The target was rat lymphocyte antigen 6 complex locus protein G5c: DTLLDIPSQSPPLNQYLHCYRCLLETEELGCLLGSDTCLTPLGSTCVTLHIKNSSGFNVMVSDCRNKEQMVDCSYTRASPVFGFWIFYQCCFLDFCNNPKNRKNTMH

The starting binder was a nanobody of 117 residues: EVQLVESGGGLVQPGRSLTLSCAASGSYFILDIMGWYRQAPGKQRELVAAILIGITKYADSVKGRFTISRDNAKNSIYLQMNSLRPEDTALYYCARQDIDDLEIPYWGQGTQVTVSS

The predicted pose of the binder on its target:
Amino acid sequence: DTLLDIPSQSPPLNQYLHCYRCLLETEELGCLLGSDTCLTPLGSTCVTLHIKNSSGFNVMVSDCRNKEQMVDCSYTRASPVFGFWIFYQCCFLDFCNNPKNRKNTMH
Amino acid sequence: EVQLVESGGGLVQPGRSLTLSCAASGSYFILDIMGWYRQAPGKQRELVAAILIGITKYADSVKGRFTISRDNAKNSIYLQMNSLRPEDTALYYCARQDIDDLEIPYWGQGTQVTVSS
Repeated sequence: DTLLDIPSQSPPLNQYLHCYRCLLETEELGCLLGSDTCLTPLGSTCVTLHIKNSSGFNVMVSDCRNKEQMVDCSYTRASPVFGFWIFYQCCFLDFCNNPKNRKNTMH
Repeated sequence: EVQLVESGGGLVQPGRSLTLSCAASGSYFILDIMGWYRQAPGKQRELVAAILIGITKYADSVKGRFTISRDNAKNSIYLQMNSLRPEDTALYYCARQDIDDLEIPYWGQGTQVTVSS
């Protein structure tokens, strides 16, 4: 357990990460579009986005994140945009956003 | 830099149909949220329809009459407006948000739709 040393909300990484990529995933059917891998830009992370509409319909997107917006990266971030709720999760190890590596517990 | 160019507005009679188009230049991402807002004179801008990866949302006032769609090869979205009513008269704006930026950062110039006899 890394007690409180979650330093400064995930400072910029000095490495490339290999990430899982899926452009449309559901819990029931798995990846429906674009099952592949990608390599992040230097200093970036893997991401999983959970997208919900007002009816509670939920899909996921897994991708390599663009370095330019590291400041927006957090374990859980939600915002209603165009009536969608988007929960944005970053992780910092190779293939950490792969469904087999995702934990049900969030830090 | 992203530019959004709307087209397809005009004057139409009530009950008729019209299709609006919005072409985005710049980044070519399937993951962007795009949609349509409208603003009638003296009113606040309101969401009409939005689309993200085939998931759509509509304002209650247009459900069943308007359909949003997206053509990723052309980096464009469309709004099919059927059974137009005078209350649909407004300046219609295309909007786009990068999925990494949860604010609405980009707006088009708008295209006027006028529904009147």

The site lay mostly on target strands, with Val81 and Phe82 in a loop beside Phe84. Binder Ile33 and Ala50 rested against both phenylalanines, while the CDR2 loop also reached target Leu24, Ile51 and Val59, and CDR3 met target Arg77 and Tyr88. Numbering here is sequential along each chain and follows no antibody scheme. Every structure and outcome was computed, and none was measured in a laboratory.

The first variant changed binder lysine 57 to asparagine in CDR2, where the lysine had leaned on target Phe84. Binding was predicted to improve over the starting design. Asn57 kept that contact and formed hydrogen bonds to the backbone of target Ser54, Phe82 and Gly83, and to the Ser54 side chain. Its short amide probably helped by bridging two stretches of the target. This variant became the current lead.

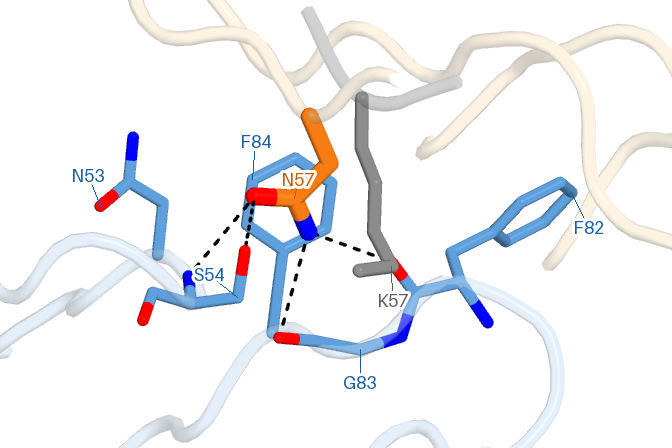
Binder lysine 57 (gray) to asparagine (orange), with target Asn53, Ser54, Phe82, Gly83 and Phe84 in blue. These views use one predicted model apiece and draw its polar contacts as dashes; some don't hold up in repeat predictions, and the text doesn't count them.

In CDR3, binder isoleucine 99 to aspartate replaced a residue that touched target Ile86 and made a backbone hydrogen bond to target Tyr88. The substitution reduced predicted affinity and was dropped. Asp99 formed a salt bridge with target Arg77 and a hydrogen bond to Tyr88, but these apparently did not repay the cost of putting a charge beside a hydrophobic surface.

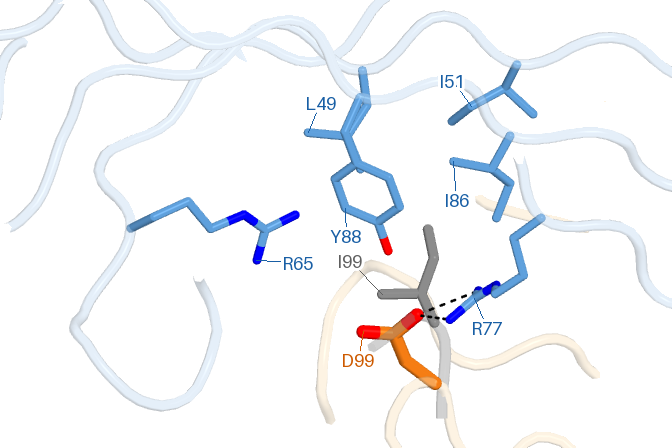
Binder isoleucine 99 to aspartate, with target Arg77, Ile86 and Tyr88.

Binder glutamate 103 to aspartate shortened a CDR3 side chain that only grazed target Arg77. With it in place, the binder matched the current lead in predicted affinity. Asp103 gained a salt bridge with Arg77, perhaps worth little because water competes for such charges. Glutamate was retained.

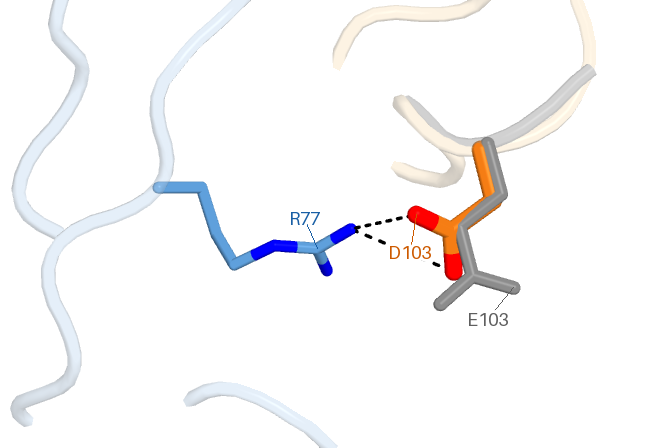
Binder glutamate 103 to aspartate, with target Arg77.

Binder isoleucine 33 to alanine trimmed a CDR1 residue lying against target Phe82 and Phe84. The variant tied with the current lead on computed affinity and was not adopted. Ala33 touched only Phe82, suggesting that the extra bulk of isoleucine was dispensable.

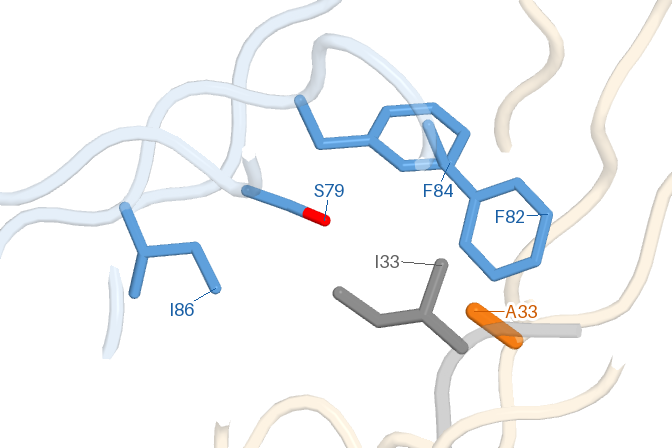
Binder isoleucine 33 to alanine, with target Phe82 and Phe84.

Binder glutamine 97 to tyrosine altered a CDR3 residue that hydrogen-bonded to target Ser79 and touched target Val81 and Phe82. The substitution hindered modelled binding and was discarded. Tyr97 kept both nonpolar contacts but lost the hydrogen bond, and binder framework residues Tyr37 and Leu47 lost their hold on the same loop. The large ring may have crowded that region.

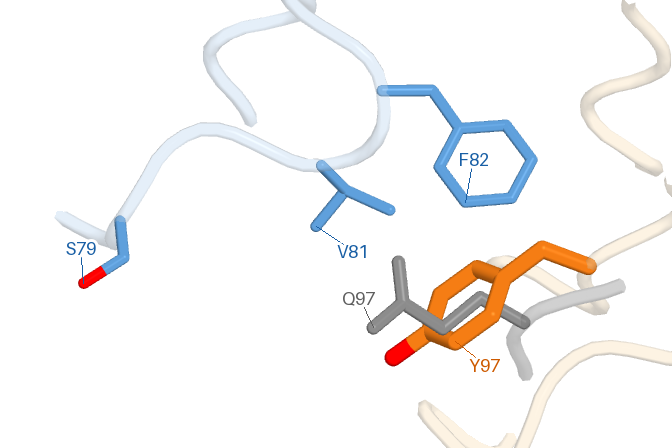
Binder glutamine 97 to tyrosine, with target Ser79, Val81 and Phe82.

Binder proline 105 to valine changed a CDR3 residue that rested on target Val81. The prediction classed this variant as affinity-enhancing, and it became the current lead. Val105 touched the same partner, while binder Ile55 gained a contact with target Lys52. The contacts did not clearly explain the improvement.

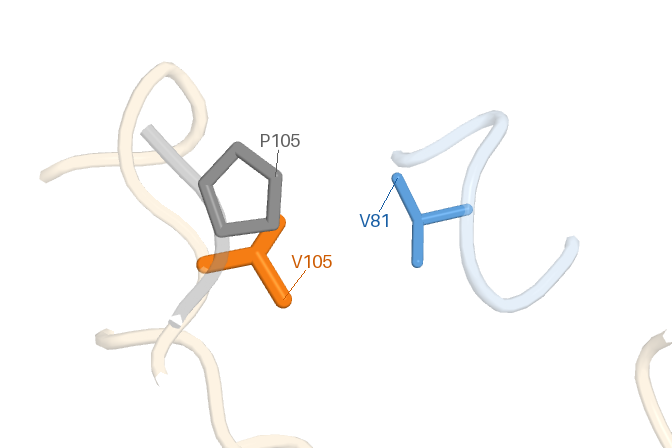
Binder proline 105 to valine, with target Val81.

The next variant combined binder tyrosine 28 to isoleucine, isoleucine 30 to arginine, isoleucine 55 to leucine and glutamine 97 to isoleucine. In CDR1, Tyr28 had no stable partner and Ile30 brushed target Leu23 and Leu33. Ile55 in CDR2 touched target Ile51, Lys52, Asn53, Phe57, Val59 and Phe84, and Gln97 met target Ser79 and Phe82. Predicted binding deteriorated sharply, so the current lead stood. Arg30 lay against target Arg21, Leu55 lost target residues 51 to 53, and the Ser79 hydrogen bond disappeared. Repulsion between the arginines was a plausible contributor, though no substitution was tested alone.

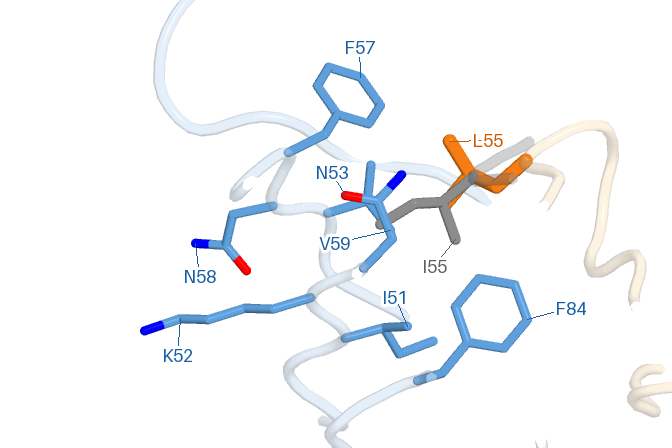
Binder isoleucine 55 to leucine, with target Ile51, Lys52, Asn53, Phe57, Val59 and Phe84.

Another variant joined binder glycine 54 to isoleucine and isoleucine 55 to leucine in CDR2 with isoleucine 99 to valine and aspartate 100 to tyrosine in CDR3. Gly54 had made no lasting contact, Ile55 and Ile99 had the partners already described, and Asp100 formed a salt bridge with target Arg65 and a hydrogen bond to target Tyr88. Together the substitutions enhanced predicted affinity, and all entered the current lead. Ile54 reached target Leu24 and Val59, Leu55 gave up only Phe84, and Val99 preserved the contacts of isoleucine. Tyr100 lay among target Val47, Leu49, Arg65, Asn66, Lys67 and Tyr88 and hydrogen-bonded to target Asp63. Burying more nonpolar surface probably helped, but the credit belonged to the group.

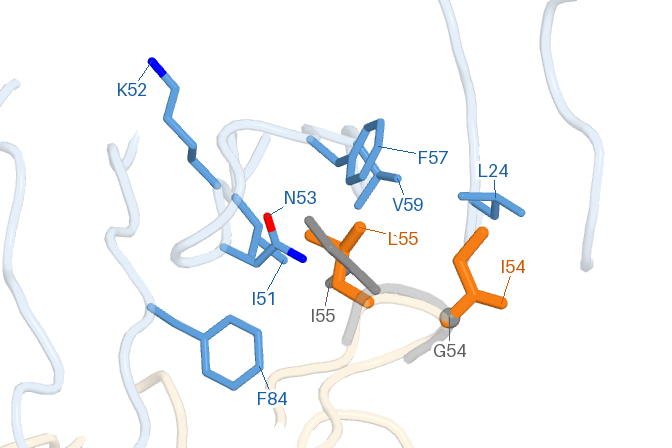
Binder isoleucine 55 to leucine and glycine 54 to isoleucine, with target Leu24, Ile51, Phe57 and Val59.

Binder tyrosine 28 to leucine, isoleucine 33 to alanine, methionine 34 to leucine and glutamine 97 to aspartate were then tried together. Tyr28 by now hydrogen-bonded to target Asp63, Met34 in CDR1 grazed target Phe82, and Ile33 and Gln97 still flanked that phenylalanine. So modified, the binder was predicted to underperform the current lead and was set aside. Leu28 and Asp97 lost the hydrogen bonds to target Asp63 and Ser79. Either loss could have mattered, as could the new charge against target Val81 and Phe82.

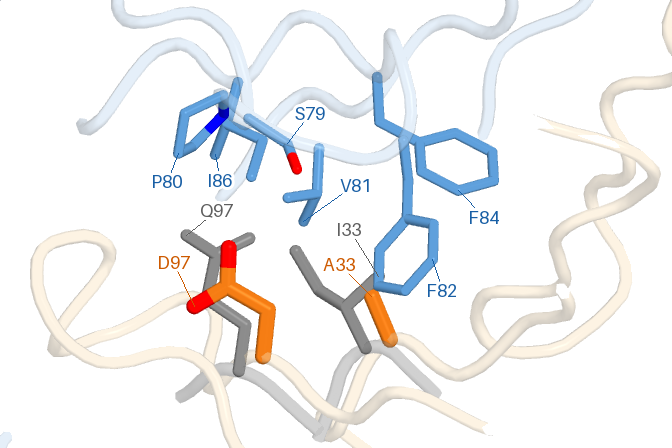
Binder isoleucine 33 to alanine and glutamine 97 to aspartate, with target Ser79, Val81, Phe82 and Phe84.

Binder isoleucine 33 to alanine was next combined with isoleucine 53 to leucine, aspartate 98 to asparagine and tyrosine 100 to aspartate. Ile53 in CDR2 touched target Leu24 and Val61, Asp98 in CDR3 skimmed target Asn66 and Lys67, and Ile33 and Tyr100 sat as before. On computed affinity the variant tied with the current lead, which was kept. Leu53 retained only Leu24, and Asp100 regained target Arg65 and Tyr88 while approaching the like charge of target Asp72. Binder Gln97 also lost its bond to Ser79. The contacts did not explain the tie, which cautioned against treating that bond or Tyr100 as essential.

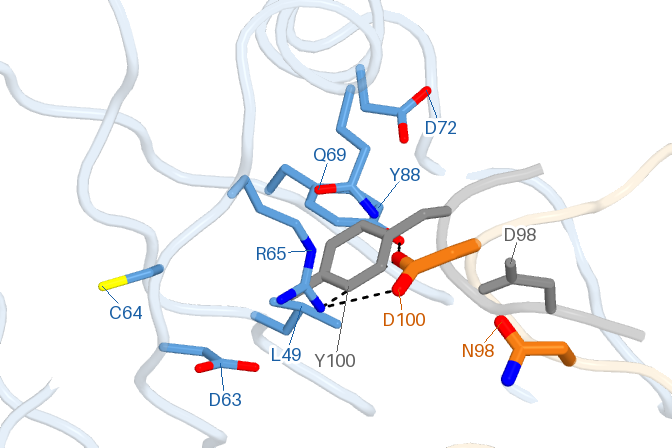
Binder tyrosine 100 to aspartate and aspartate 98 to asparagine, with target Asp63, Arg65, Asp72 and Tyr88.

A further variant carried binder isoleucine 30 to arginine, isoleucine 33 to alanine, glutamine 97 to isoleucine and tyrosine 100 to aspartate. Ile30 had rested on target Leu23, Ile33 and Gln97 on target Phe82, and Tyr100 on the patch around target Arg65. The combination greatly hindered modelled binding and was rejected. Arg30 lay on the nonpolar Leu23, Ile97 could not bond to target Ser79, and Asp100 touched only target Lys67. Both steep declines shared Arg30 and Ile97, which cast suspicion on the pair without separating their effects.

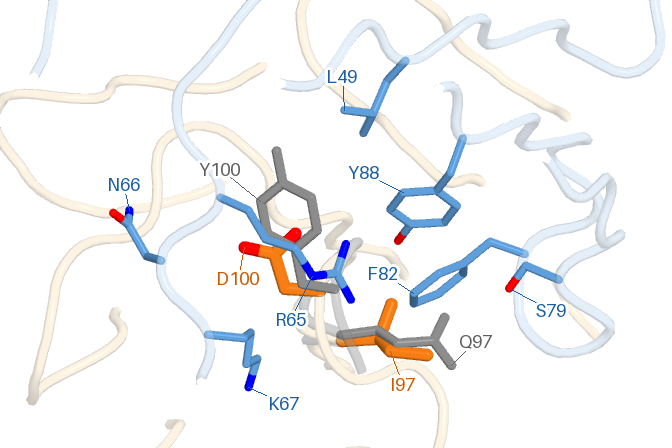
Binder tyrosine 100 to aspartate and glutamine 97 to isoleucine, with target Arg65, Lys67, Ser79, Phe82 and Tyr88.

Binder alanine 50 to phenylalanine enlarged a CDR2 residue facing target Phe82 and Phe84. The prediction classed it as affinity-reducing, and alanine stayed. Phe50 touched the same rings, but binder residues 53 to 55 each exchanged a target partner, suggesting that the bulk displaced the loop.

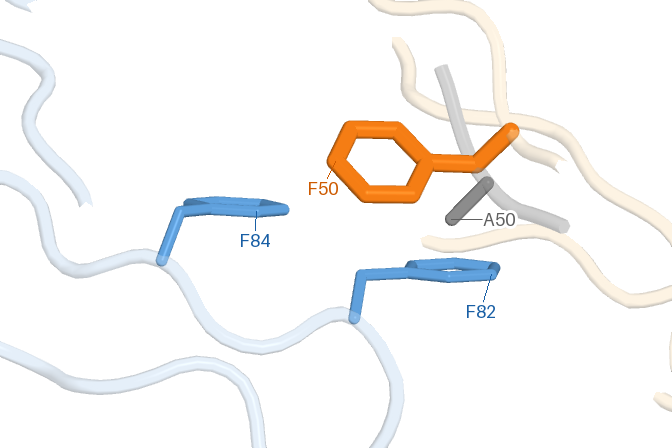
Binder alanine 50 to phenylalanine, with target Phe82 and Phe84.

Binder leucine 102 to isoleucine reshaped a CDR3 side chain touching target Arg77 and Ile86. Binding was predicted to remain about the same, and the current lead was kept. Ile102 held Arg77 and traded Ile86 for target Ser79, apparently an even exchange between similar side chains.

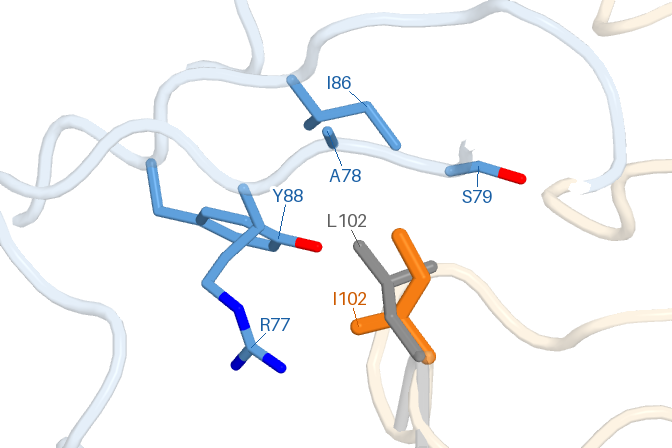
Binder leucine 102 to isoleucine, with target Arg77, Ser79 and Ile86.

Binder isoleucine 33 to alanine was tried alone again, with the isoleucine still against target Phe82 and Phe84. The substitution was neutral for predicted affinity and was not carried forward. Ala33 reached both rings this time, again implying that a small side chain sufficed.

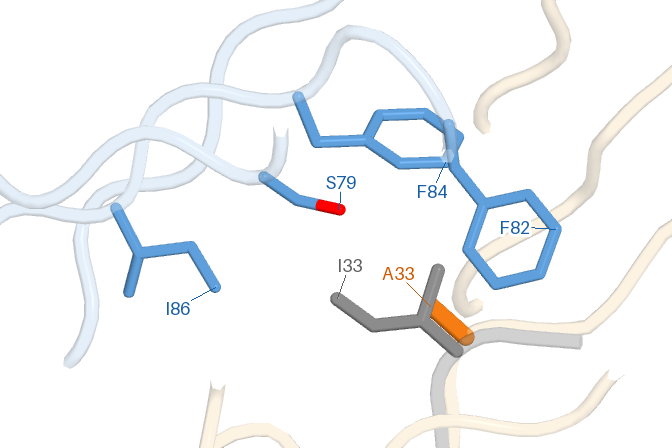
Binder isoleucine 33 to alanine, with target Ser79, Phe82, Phe84 and Ile86.

The best design overall carried the new residues Ile54, Leu55, Asn57, Val99, Tyr100 and Val105. Its interface was modelled with confidence, and it was predicted to bind far better than the starting nanobody. Its sequence was: EVQLVESGGGLVQPGRSLTLSCAASGSYFILDIMGWYRQAPGKQRELVAAILIILTNYADSVKGRFTISRDNAKNSIYLQMNSLRPEDTALYYCARQDVYDLEIVYWGQGTQVTVSS

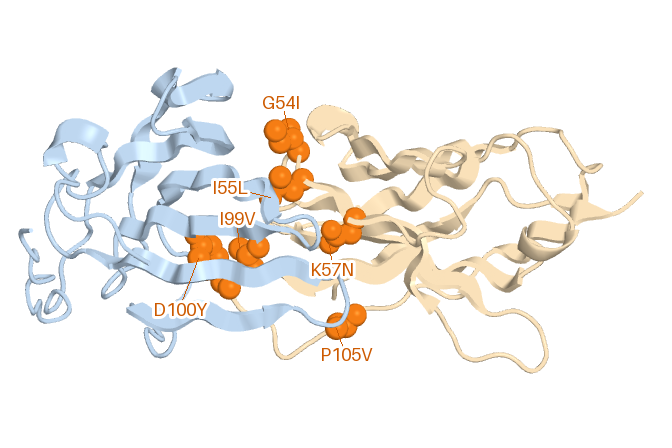
The whole final complex, with the target pale blue, the binder pale orange and the side chains that differ from the start as orange spheres.

Against this target, the predictions favored a mainly hydrophobic interface supported by neutral hydrogen-bonding groups. Binder Ile33, Tyr37, Leu47 and Ala50 surrounded target Val81, Phe82 and Phe84, with a small residue preferred at 50 and alanine also accepted at 33. Aliphatic side chains at binder positions 52 to 55 covered the strands around target Leu24, Ile51 and Val59. Asparagine at binder position 57 and valine at 105 each helped alone, glutamine was preferred at 97, and isoleucine or valine suited 99. Tyrosine at 100 made broad contacts without proving necessary, while 102 and 103 tolerated conservative changes. The predictions disfavored aromatic bulk at binder positions 50 and 97, aspartate at 99 even with a salt bridge, and, less certainly, arginine at 30.